Q: One tryptophan marks the site on this target, RNA 2',3'-cyclic phosphodiesterase from a Cloacimonadota bacterium. Which residue is it, and what surrounds it? The sequences are these.
Target: MTQRCFIALELPQPLMQPLMRALLGFSGIKGVNWTAGHNLHLTLLFLGDVSVERIPEVAEIVEELSNTWQPISMAARGIELFPSSHPRLIWINLEAQSQEIFAMHKELIKRIRPIVPDIDTKALKLHITLGRIKRPLPVQIERRLMETPVDTQVYEYDTINLYRSQLRPQGPHYSIIKQSILQ
Starting binder: SLTRREILIEIIDDLFDELFEFRKRANSPEERALISSAYRFVWNLFQKLLRNGFDDDDDDILLLDE

A: It is Trp34 of the target, a broad aromatic surface. Beside it lie a greasy patch (Met16, Leu19, Met20, Leu23, Leu24), a loop from Phe26 to Lys30, and charged residues including Glu10, Arg21 and Lys134. The binder is a 66-residue miniprotein that lays two helices here. Its Gln47 and Leu50 touch Trp34, its Trp43 and Phe46 fill the greasy patch, and its Asp13 pairs with Arg21. Every structure and every binding effect discussed here is computed, not measured.

Q: Begin with helix 2. Gln47 to Lys changes a residue lying against target Trp34 and Ala36, and Leu63 to Pro changes a loop residue that has no lasting contact. How does this candidate fare against the target compared with the template?

A: It is predicted to fare better, so both substitutions enter the template. Lys47 still lies against Trp34, now also meets Thr35, and its side chain hydrogen-bonds to the backbone of Trp34. Pro63 makes a backbone hydrogen bond to target Arg132. The likely gain at position 47 is a long side chain that offers both a greasy stem and a polar tip. The binder also shifts on the target, so the two effects can't be separated.

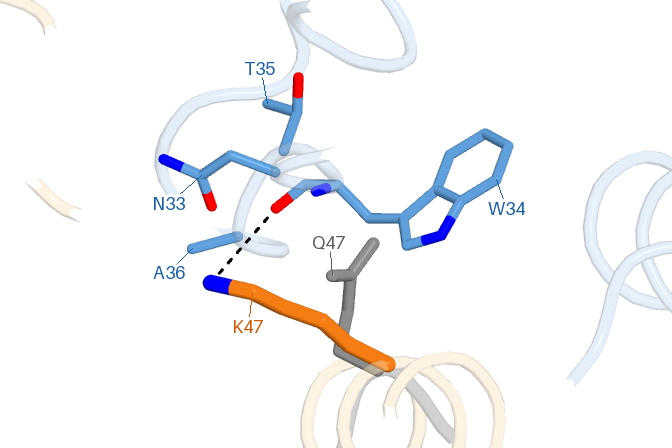
Gln47 to Lys beside target Asn33, Trp34, Thr35 and Ala36, with the old side chain gray, the new one orange and the target's residues blue. The close-ups each come from a single predicted structure, whose polar contacts are dashed; a bond that most other predictions lack is treated as absent in the text.

Q: Next come Asp17 to Thr on helix 1 and Ser36 to Lys on helix 2. Asp17 hydrogen-bonds to target Gln17, and Ser36 to target Gln13. What happens to binding when the binder carries both?

A: Binding probably improves, and this pair is carried forward too. Thr17 keeps the hydrogen bond to Gln17. Lys36 forms a salt bridge with target Glu10 and rests against Gln13. Opposite charges meeting at Glu10 are a plausible reason, though the pose moves again and the credit can't be divided. Elsewhere, Arg5 hydrogen-bonds to Ser27 and Tyr39 reaches Pro14.

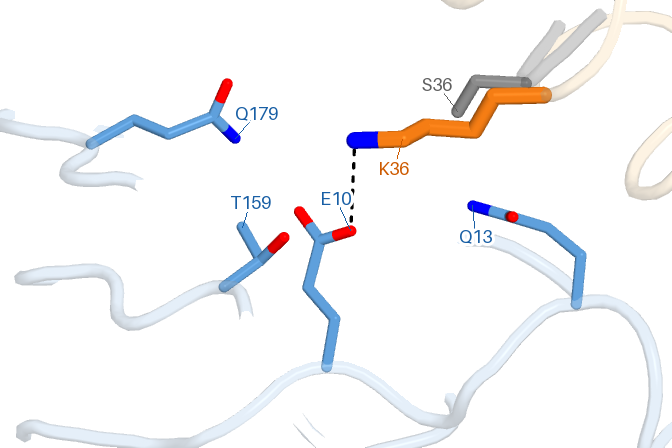
Ser36 to Lys near target Glu10, Gln13, Thr159 and Gln179.

Q: Suppose Phe46 to Leu, Asp56 to Glu and Asp58 to Glu were present together. Phe46, on helix 2, sits among target Met20, Leu23 and Leu24. Asp58, in the acidic loop, makes a backbone hydrogen bond to Lys134, while Asp56 has no stable partner. Would this become a poorer binder?

A: Yes, a much poorer one by prediction, so the template stays as it was. The model doesn't settle on a reliable placement for this candidate, so its new contacts can't be read. Leucine is smaller than phenylalanine and lacks its aromatic ring, which may leave the greasy patch less well filled. The two acid changes came along with it, however, and could share the blame.

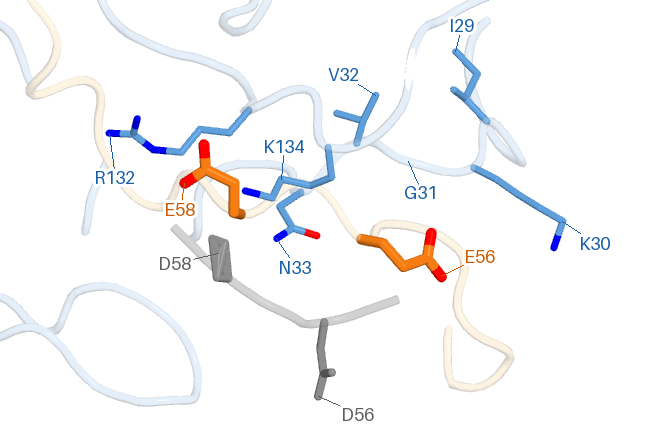
Asp58 to Glu and Asp56 to Glu, laid onto the earlier design's pose, near target Ile29, Lys30, Gly31, Val32, Asn33, Arg132 and Lys134.

Q: Should Phe20 to Asn, Arg40 to Asn and Glu66 to Met be avoided? Phe20, on helix 1, rests on target Pro14. Arg40, on helix 2, holds a salt bridge with Glu10 and touches Gly37 and His38. Glu66, at the chain's end, only grazes Leu89.

A: No, the set is expected to boost binding, and all three substitutions join the template. Asn20 trades the proline contact for a hydrogen bond to target Gln17. Asn40 keeps Gly37 and His38 but gives up the salt bridge, Met66 touches nothing lasting, and Tyr39 loses Pro14. Lys36 still pairs with Glu10, which may be why losing Arg40's charge is tolerated. Which substitution brings the gain is unresolved.

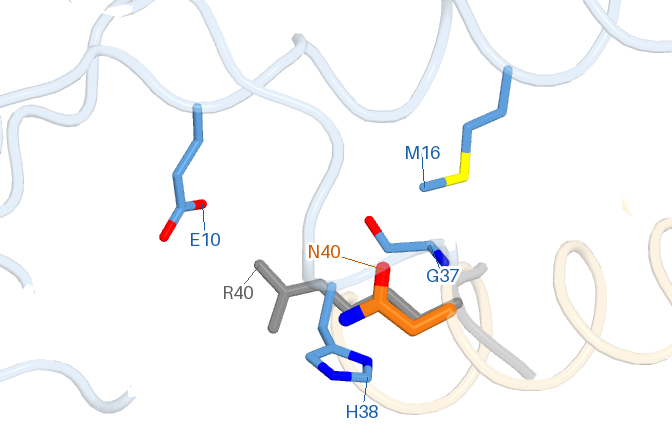
Arg40 to Asn near target Glu10, Met16, Gly37 and His38.

Q: True or false: relative to the template, Arg23 to Leu with Tyr39 to His would favor binding. Arg23, on helix 1, hydrogen-bonds to target Gln13 and lies on Pro14; Tyr39, on helix 2, covers Gln13 and Met16.

A: False; predicted binding is about unchanged, and the template keeps Arg23 and Tyr39. Leu23 stays on Pro14 but loses the hydrogen bond to Gln13. His39 covers the same two residues as tyrosine did. Histidine is also a flat ring with polar atoms, so it is a reasonable stand-in there.

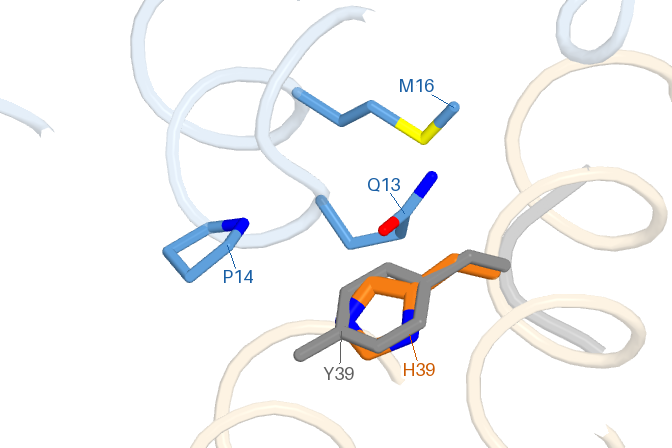
Tyr39 to His near target Gln13, Pro14 and Met16.

Q: Now take Phe16 to His, Phe54 to Trp and Ile61 to Thr. Phe16, on helix 1, nestles against target Met16, Gln17 and Met20. Phe54, in the loop after helix 2, lies on Lys30, and Ile61 is free of the target. How does this candidate compare with the template?

A: It is predicted to fare worse, and none of the three is kept. His16 meets the same three target residues, but it is smaller and more polar than phenylalanine, so it probably suits the two methionines less well. Trp54 loses Lys30, Thr61 gains nothing, and Lys36 no longer rests on Gln13. With three changes at once, the fault can't be pinned on one.

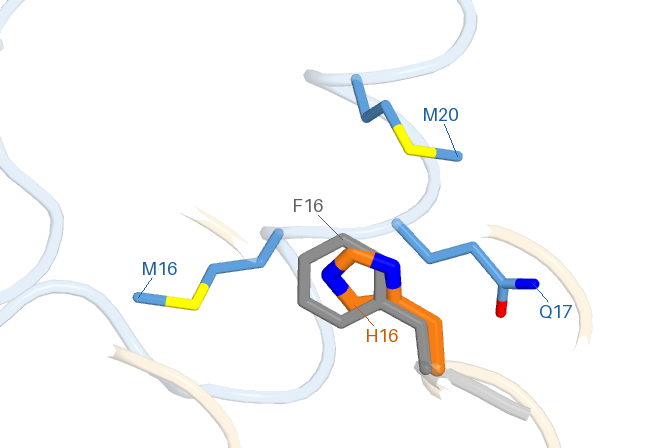
Phe16 to His near target Met16, Gln17 and Met20.

Q: Leu8 to Phe on helix 1 and Phe41 to Arg on helix 2 alter two residues that don't touch the target. What happens to binding with both in place?

A: Binding probably stays level, so the template is unchanged. Neither Phe8 nor Arg41 gains a target contact, which fits a small effect. The binder does shift its pose, and the contacts don't explain why.

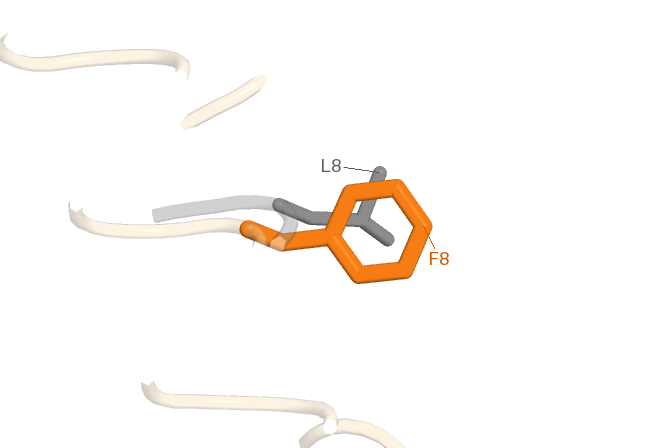
Leu8 to Phe, with no target residue close enough to be drawn.

Q: Suppose Leu50 to Ile and Leu62 to Glu were present. Leu50, near the end of helix 2, touches target Leu23, Ser27 and Trp34, and its backbone hydrogen-bonds with that of Gly28. Leu62, in the tail, has no steady partner. Would the binder become a poorer one?

A: No, about as good as before, according to the prediction; the template keeps both leucines. Ile50 holds Ser27, Trp34 and the backbone bond but drops Leu23. Glu62 just brushes Arg4 and Leu167, and Asn52 now reaches Lys30. Isoleucine is as greasy as leucine and the same size, so a small effect is unsurprising.

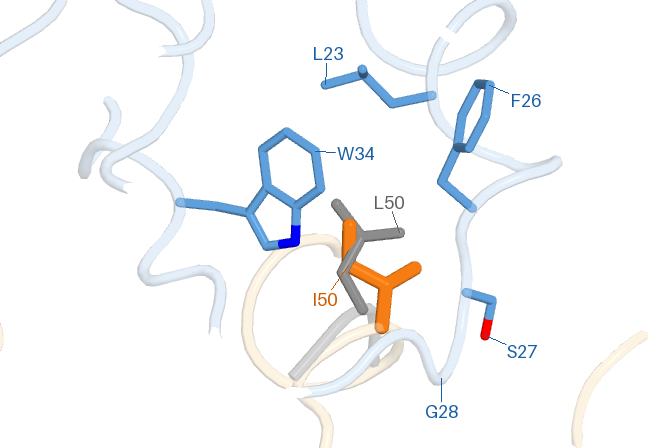
Leu50 to Ile, from the candidate with Leu62 to Glu, near target Leu23, Phe26, Ser27, Gly28 and Trp34.

Q: Should Tyr39 to His be avoided when it is paired with Leu50 to Ile? In the template, Tyr39 covers target Gln13 and Met16, and Leu50 has the contacts just described.

A: Not necessarily; the pair is predicted to be neutral, and neither is adopted. His39 keeps Gln13 and Met16. Ile50 keeps Ser27, Trp34 and the backbone bond to Gly28, without Leu23. Both replacements preserve the general character of the originals, which probably explains the even result.

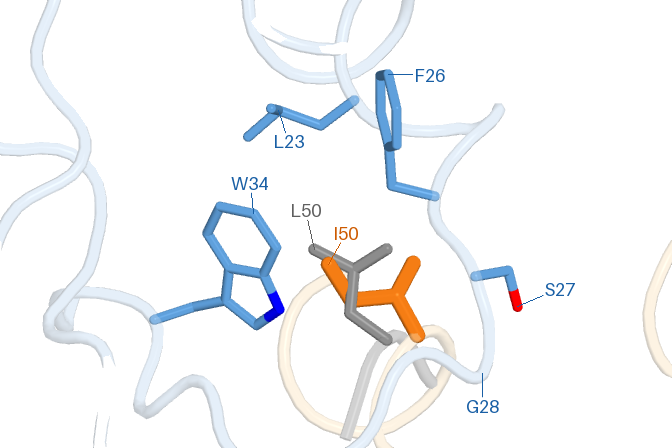
Leu50 to Ile, from the candidate with Tyr39 to His, near target Leu23, Phe26, Ser27, Gly28 and Trp34.

Q: True or false: Asp55 to Ser, Asp59 to Ser and Ile61 to Tyr would favor binding. All three sit in the loop and tail, and none has a stable target contact.

A: False; binding is predicted to be about the same, and the template stands. Tyr61 does find target Leu167 and Pro172, Ser59 skims Lys134, Gln170 and Gly171, and Lys47 also meets Ala36. Ser55 stays free. The contacts alone don't say why these additions bring no gain; removing two negative charges near a lysine may offset them.

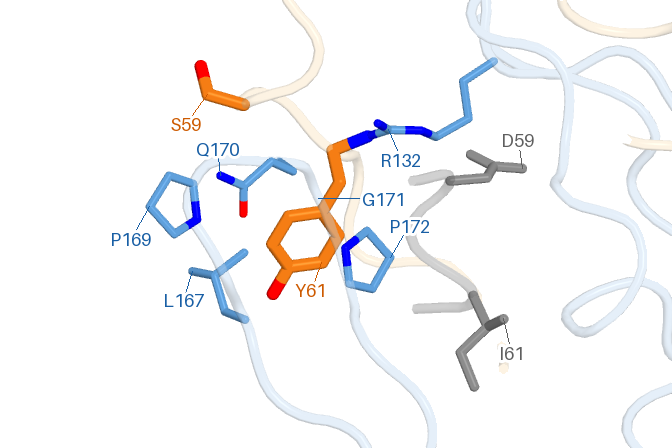
Ile61 to Tyr and Asp59 to Ser, with the old binder laid onto the new pose, near target Arg132, Leu167, Pro169, Gln170, Gly171 and Pro172.

Q: Consider Thr17 to Ser, Leu50 to Ile and Arg51 to Lys. Thr17 hydrogen-bonds to target Gln17, and Leu50 is as before. Arg51 lies on Trp34 and its side chain hydrogen-bonds to the backbone of Val32, though it sits close to the like-charged Lys134. How does the candidate fare?

A: About equally, by prediction, so none of these is carried forward. Ser17 keeps its hydrogen bond. Ile50 retains Ser27 and Trp34 but loses both Leu23 and the backbone bond, and Lys51 has no lasting contact. Asn52 now touches Ile29 and Lys30 and hydrogen-bonds to the backbone of Ile29, which may make up for the losses.

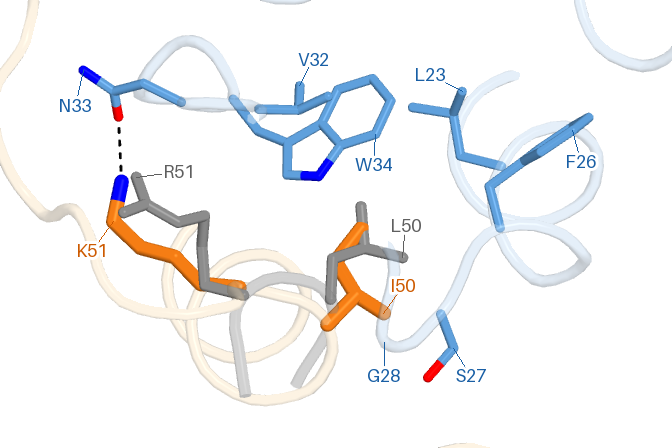
Leu50 to Ile and Arg51 to Lys near target Leu23, Phe26, Ser27, Gly28, Val32, Asn33 and Trp34.

Q: What happens to binding with Ile9 to Ala, on helix 1, and Leu50 to Ile? Ile9 lies against target Leu24, and Leu50 keeps its usual place by Leu23, Ser27, Gly28 and Trp34.

A: Binding probably holds level, and the template keeps Ile9 and Leu50. Ala9 still touches Leu24 despite being much smaller, so this edge of the interface seems to need little bulk. Ile50 again gives up only Leu23.

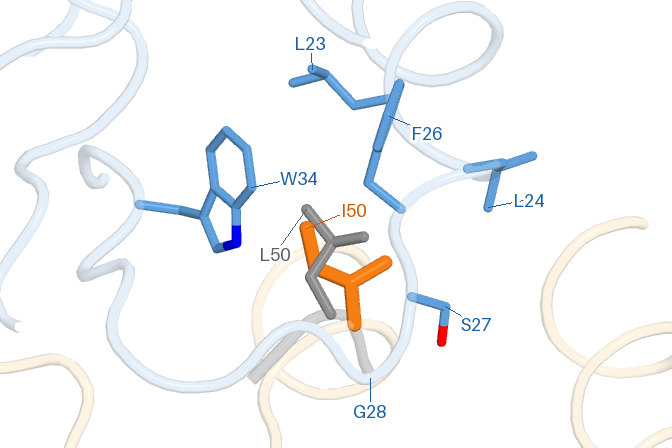
Leu50 to Ile, from the candidate with Ile9 to Ala, near target Leu23, Leu24, Phe26, Ser27, Gly28 and Trp34.

Q: Suppose Asn44 to Asp joined Leu50 to Ile. Asn44, on helix 2, touches target Ala36, and its side chain hydrogen-bonds to the backbone of Gly37. Leu50 has its template contacts. Would this be a poorer binder?

A: No, the predicted binding is about as good; the template doesn't change. Asp44 keeps the hydrogen bond to Gly37 but no longer rests on Ala36, while Ile50 loses Leu23 alone. Aspartate is close to asparagine in size and can still hydrogen-bond, which likely limits the effect.

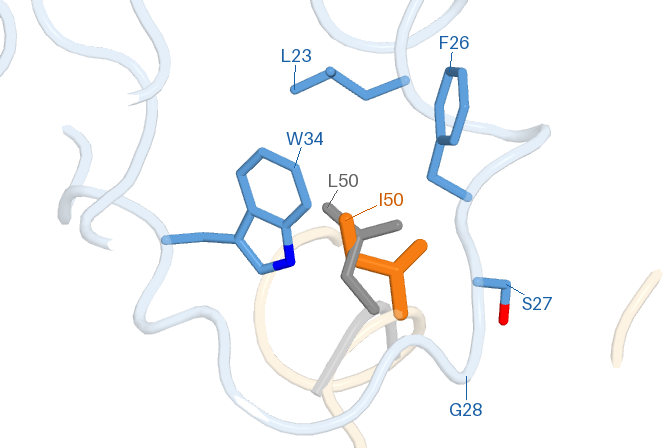
Leu50 to Ile, from the candidate with Asn44 to Asp, near target Leu23, Phe26, Ser27, Gly28 and Trp34.

Q: Should Asn44 to Asp be avoided alongside Arg32 to Lys? Asn44 has the same contacts with Ala36 and Gly37, and Arg32, also on helix 2, touches nothing on the target.

A: Not necessarily; this too is predicted to be neutral, and neither substitution is taken up. Asp44 holds Gly37 and loses Ala36. Lys32 remains clear of the target and keeps the positive charge, so little change is expected from it.

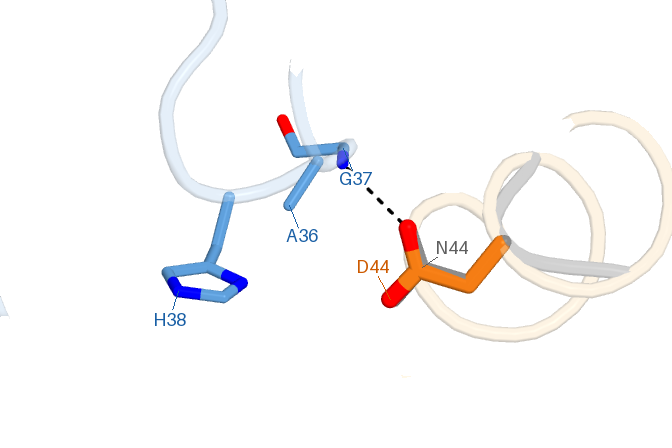
Asn44 to Asp near target Ala36, Gly37 and His38.

Q: True or false: Leu50 to Ile with Pro63 to Val would favor binding. Leu50 is unchanged in the template, while Pro63 no longer has a steady target contact there.

A: False; predicted binding is essentially unaffected, and the template keeps Leu50 and Pro63. Ile50 holds everything but Leu23, and Val63 makes no lasting contact. A tail residue that is free of the target both before and after plausibly matters little.

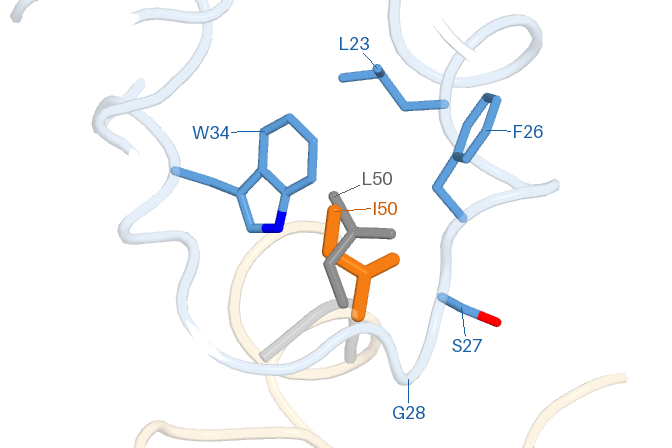
Leu50 to Ile, from the candidate with Pro63 to Val, near target Leu23, Phe26, Ser27, Gly28 and Trp34.

Q: Leu50 to Ile can also be combined with Asn52 to Thr. Asn52, just past helix 2, only skims target Gly28; Leu50 sits as before. How does this candidate compare with the template?

A: It is predicted to be about equal, so the template stays. Thr52 settles against Gly28, Ile29 and Lys30, and its side chain hydrogen-bonds to the backbone of Ile29. Ile50 loses Leu23 and keeps the rest. The extra loop contacts don't translate into a predicted gain, and the contacts give no clear reason.

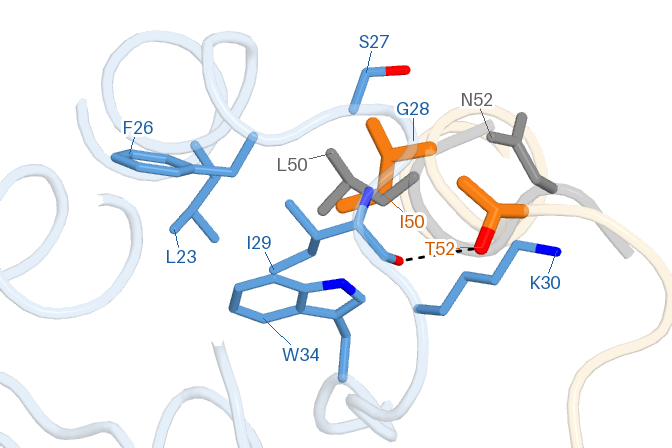
Leu50 to Ile and Asn52 to Thr near target Leu23, Phe26, Ser27, Gly28, Ile29, Lys30 and Trp34.

Q: What happens to binding with Tyr39 to Phe and Asp57 to Glu? Tyr39 covers target Gln13 and Met16, and Asp57, in the acidic loop, forms a salt bridge with Lys134.

A: Binding probably stays level, and neither substitution is kept. Phe39 covers the same residues, so the tyrosine's hydroxyl seems to add little. Glu57 loses the salt bridge and merely brushes Gln170, which suggests that this bridge isn't essential.

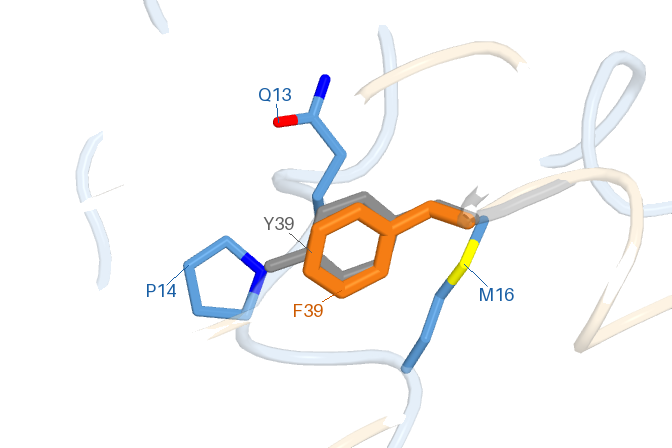
Tyr39 to Phe near target Gln13, Pro14 and Met16.

Q: Which design is best overall, and what separates it from the start?

A: The best is the template as it stood after Phe20 to Asn, Arg40 to Asn and Glu66 to Met. It also carries Gln47 to Lys, Leu63 to Pro, Asp17 to Thr and Ser36 to Lys, and it is predicted to bind far better than the starting binder.
Final binder: SLTRREILIEIIDDLFTELNEFRKRANSPEERALIKSAYNFVWNLFKKLLRNGFDDDDDDILPLDM

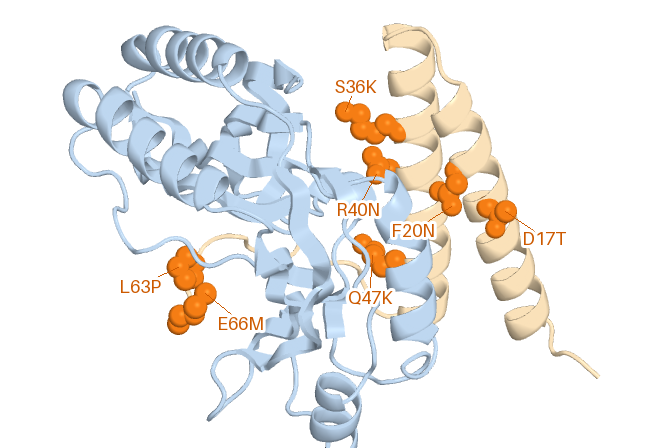
The whole final complex, with the target pale blue, the binder pale orange and the side chains that differ from the start as orange spheres.

Q: What, then, does this target want from a binder?

A: The predictions favor large greasy side chains over the methionine and leucine patch: Phe16, Trp43 and Phe46 on the binder. Shrinking Phe46 or making position 16 more polar is best avoided, though both came with other changes. Position 50 wants a greasy residue, and leucine or isoleucine serves. Position 39 accepts tyrosine, histidine or phenylalanine.

Charge should answer charge: Lys36 faces Glu10, and Asp13 faces Arg21, a pairing never varied here. Lys47 suits Trp34 and its backbone. Polar residues at 17, 20 and 44 can hydrogen-bond to Gln17 or to the backbone of Gly37. The gains at 17, 20, 36 and 47 all arrived in combinations, so their separate worth is uncertain. Finally, extra contacts from the loop and tail shouldn't be counted on: several appear in the models without any predicted benefit.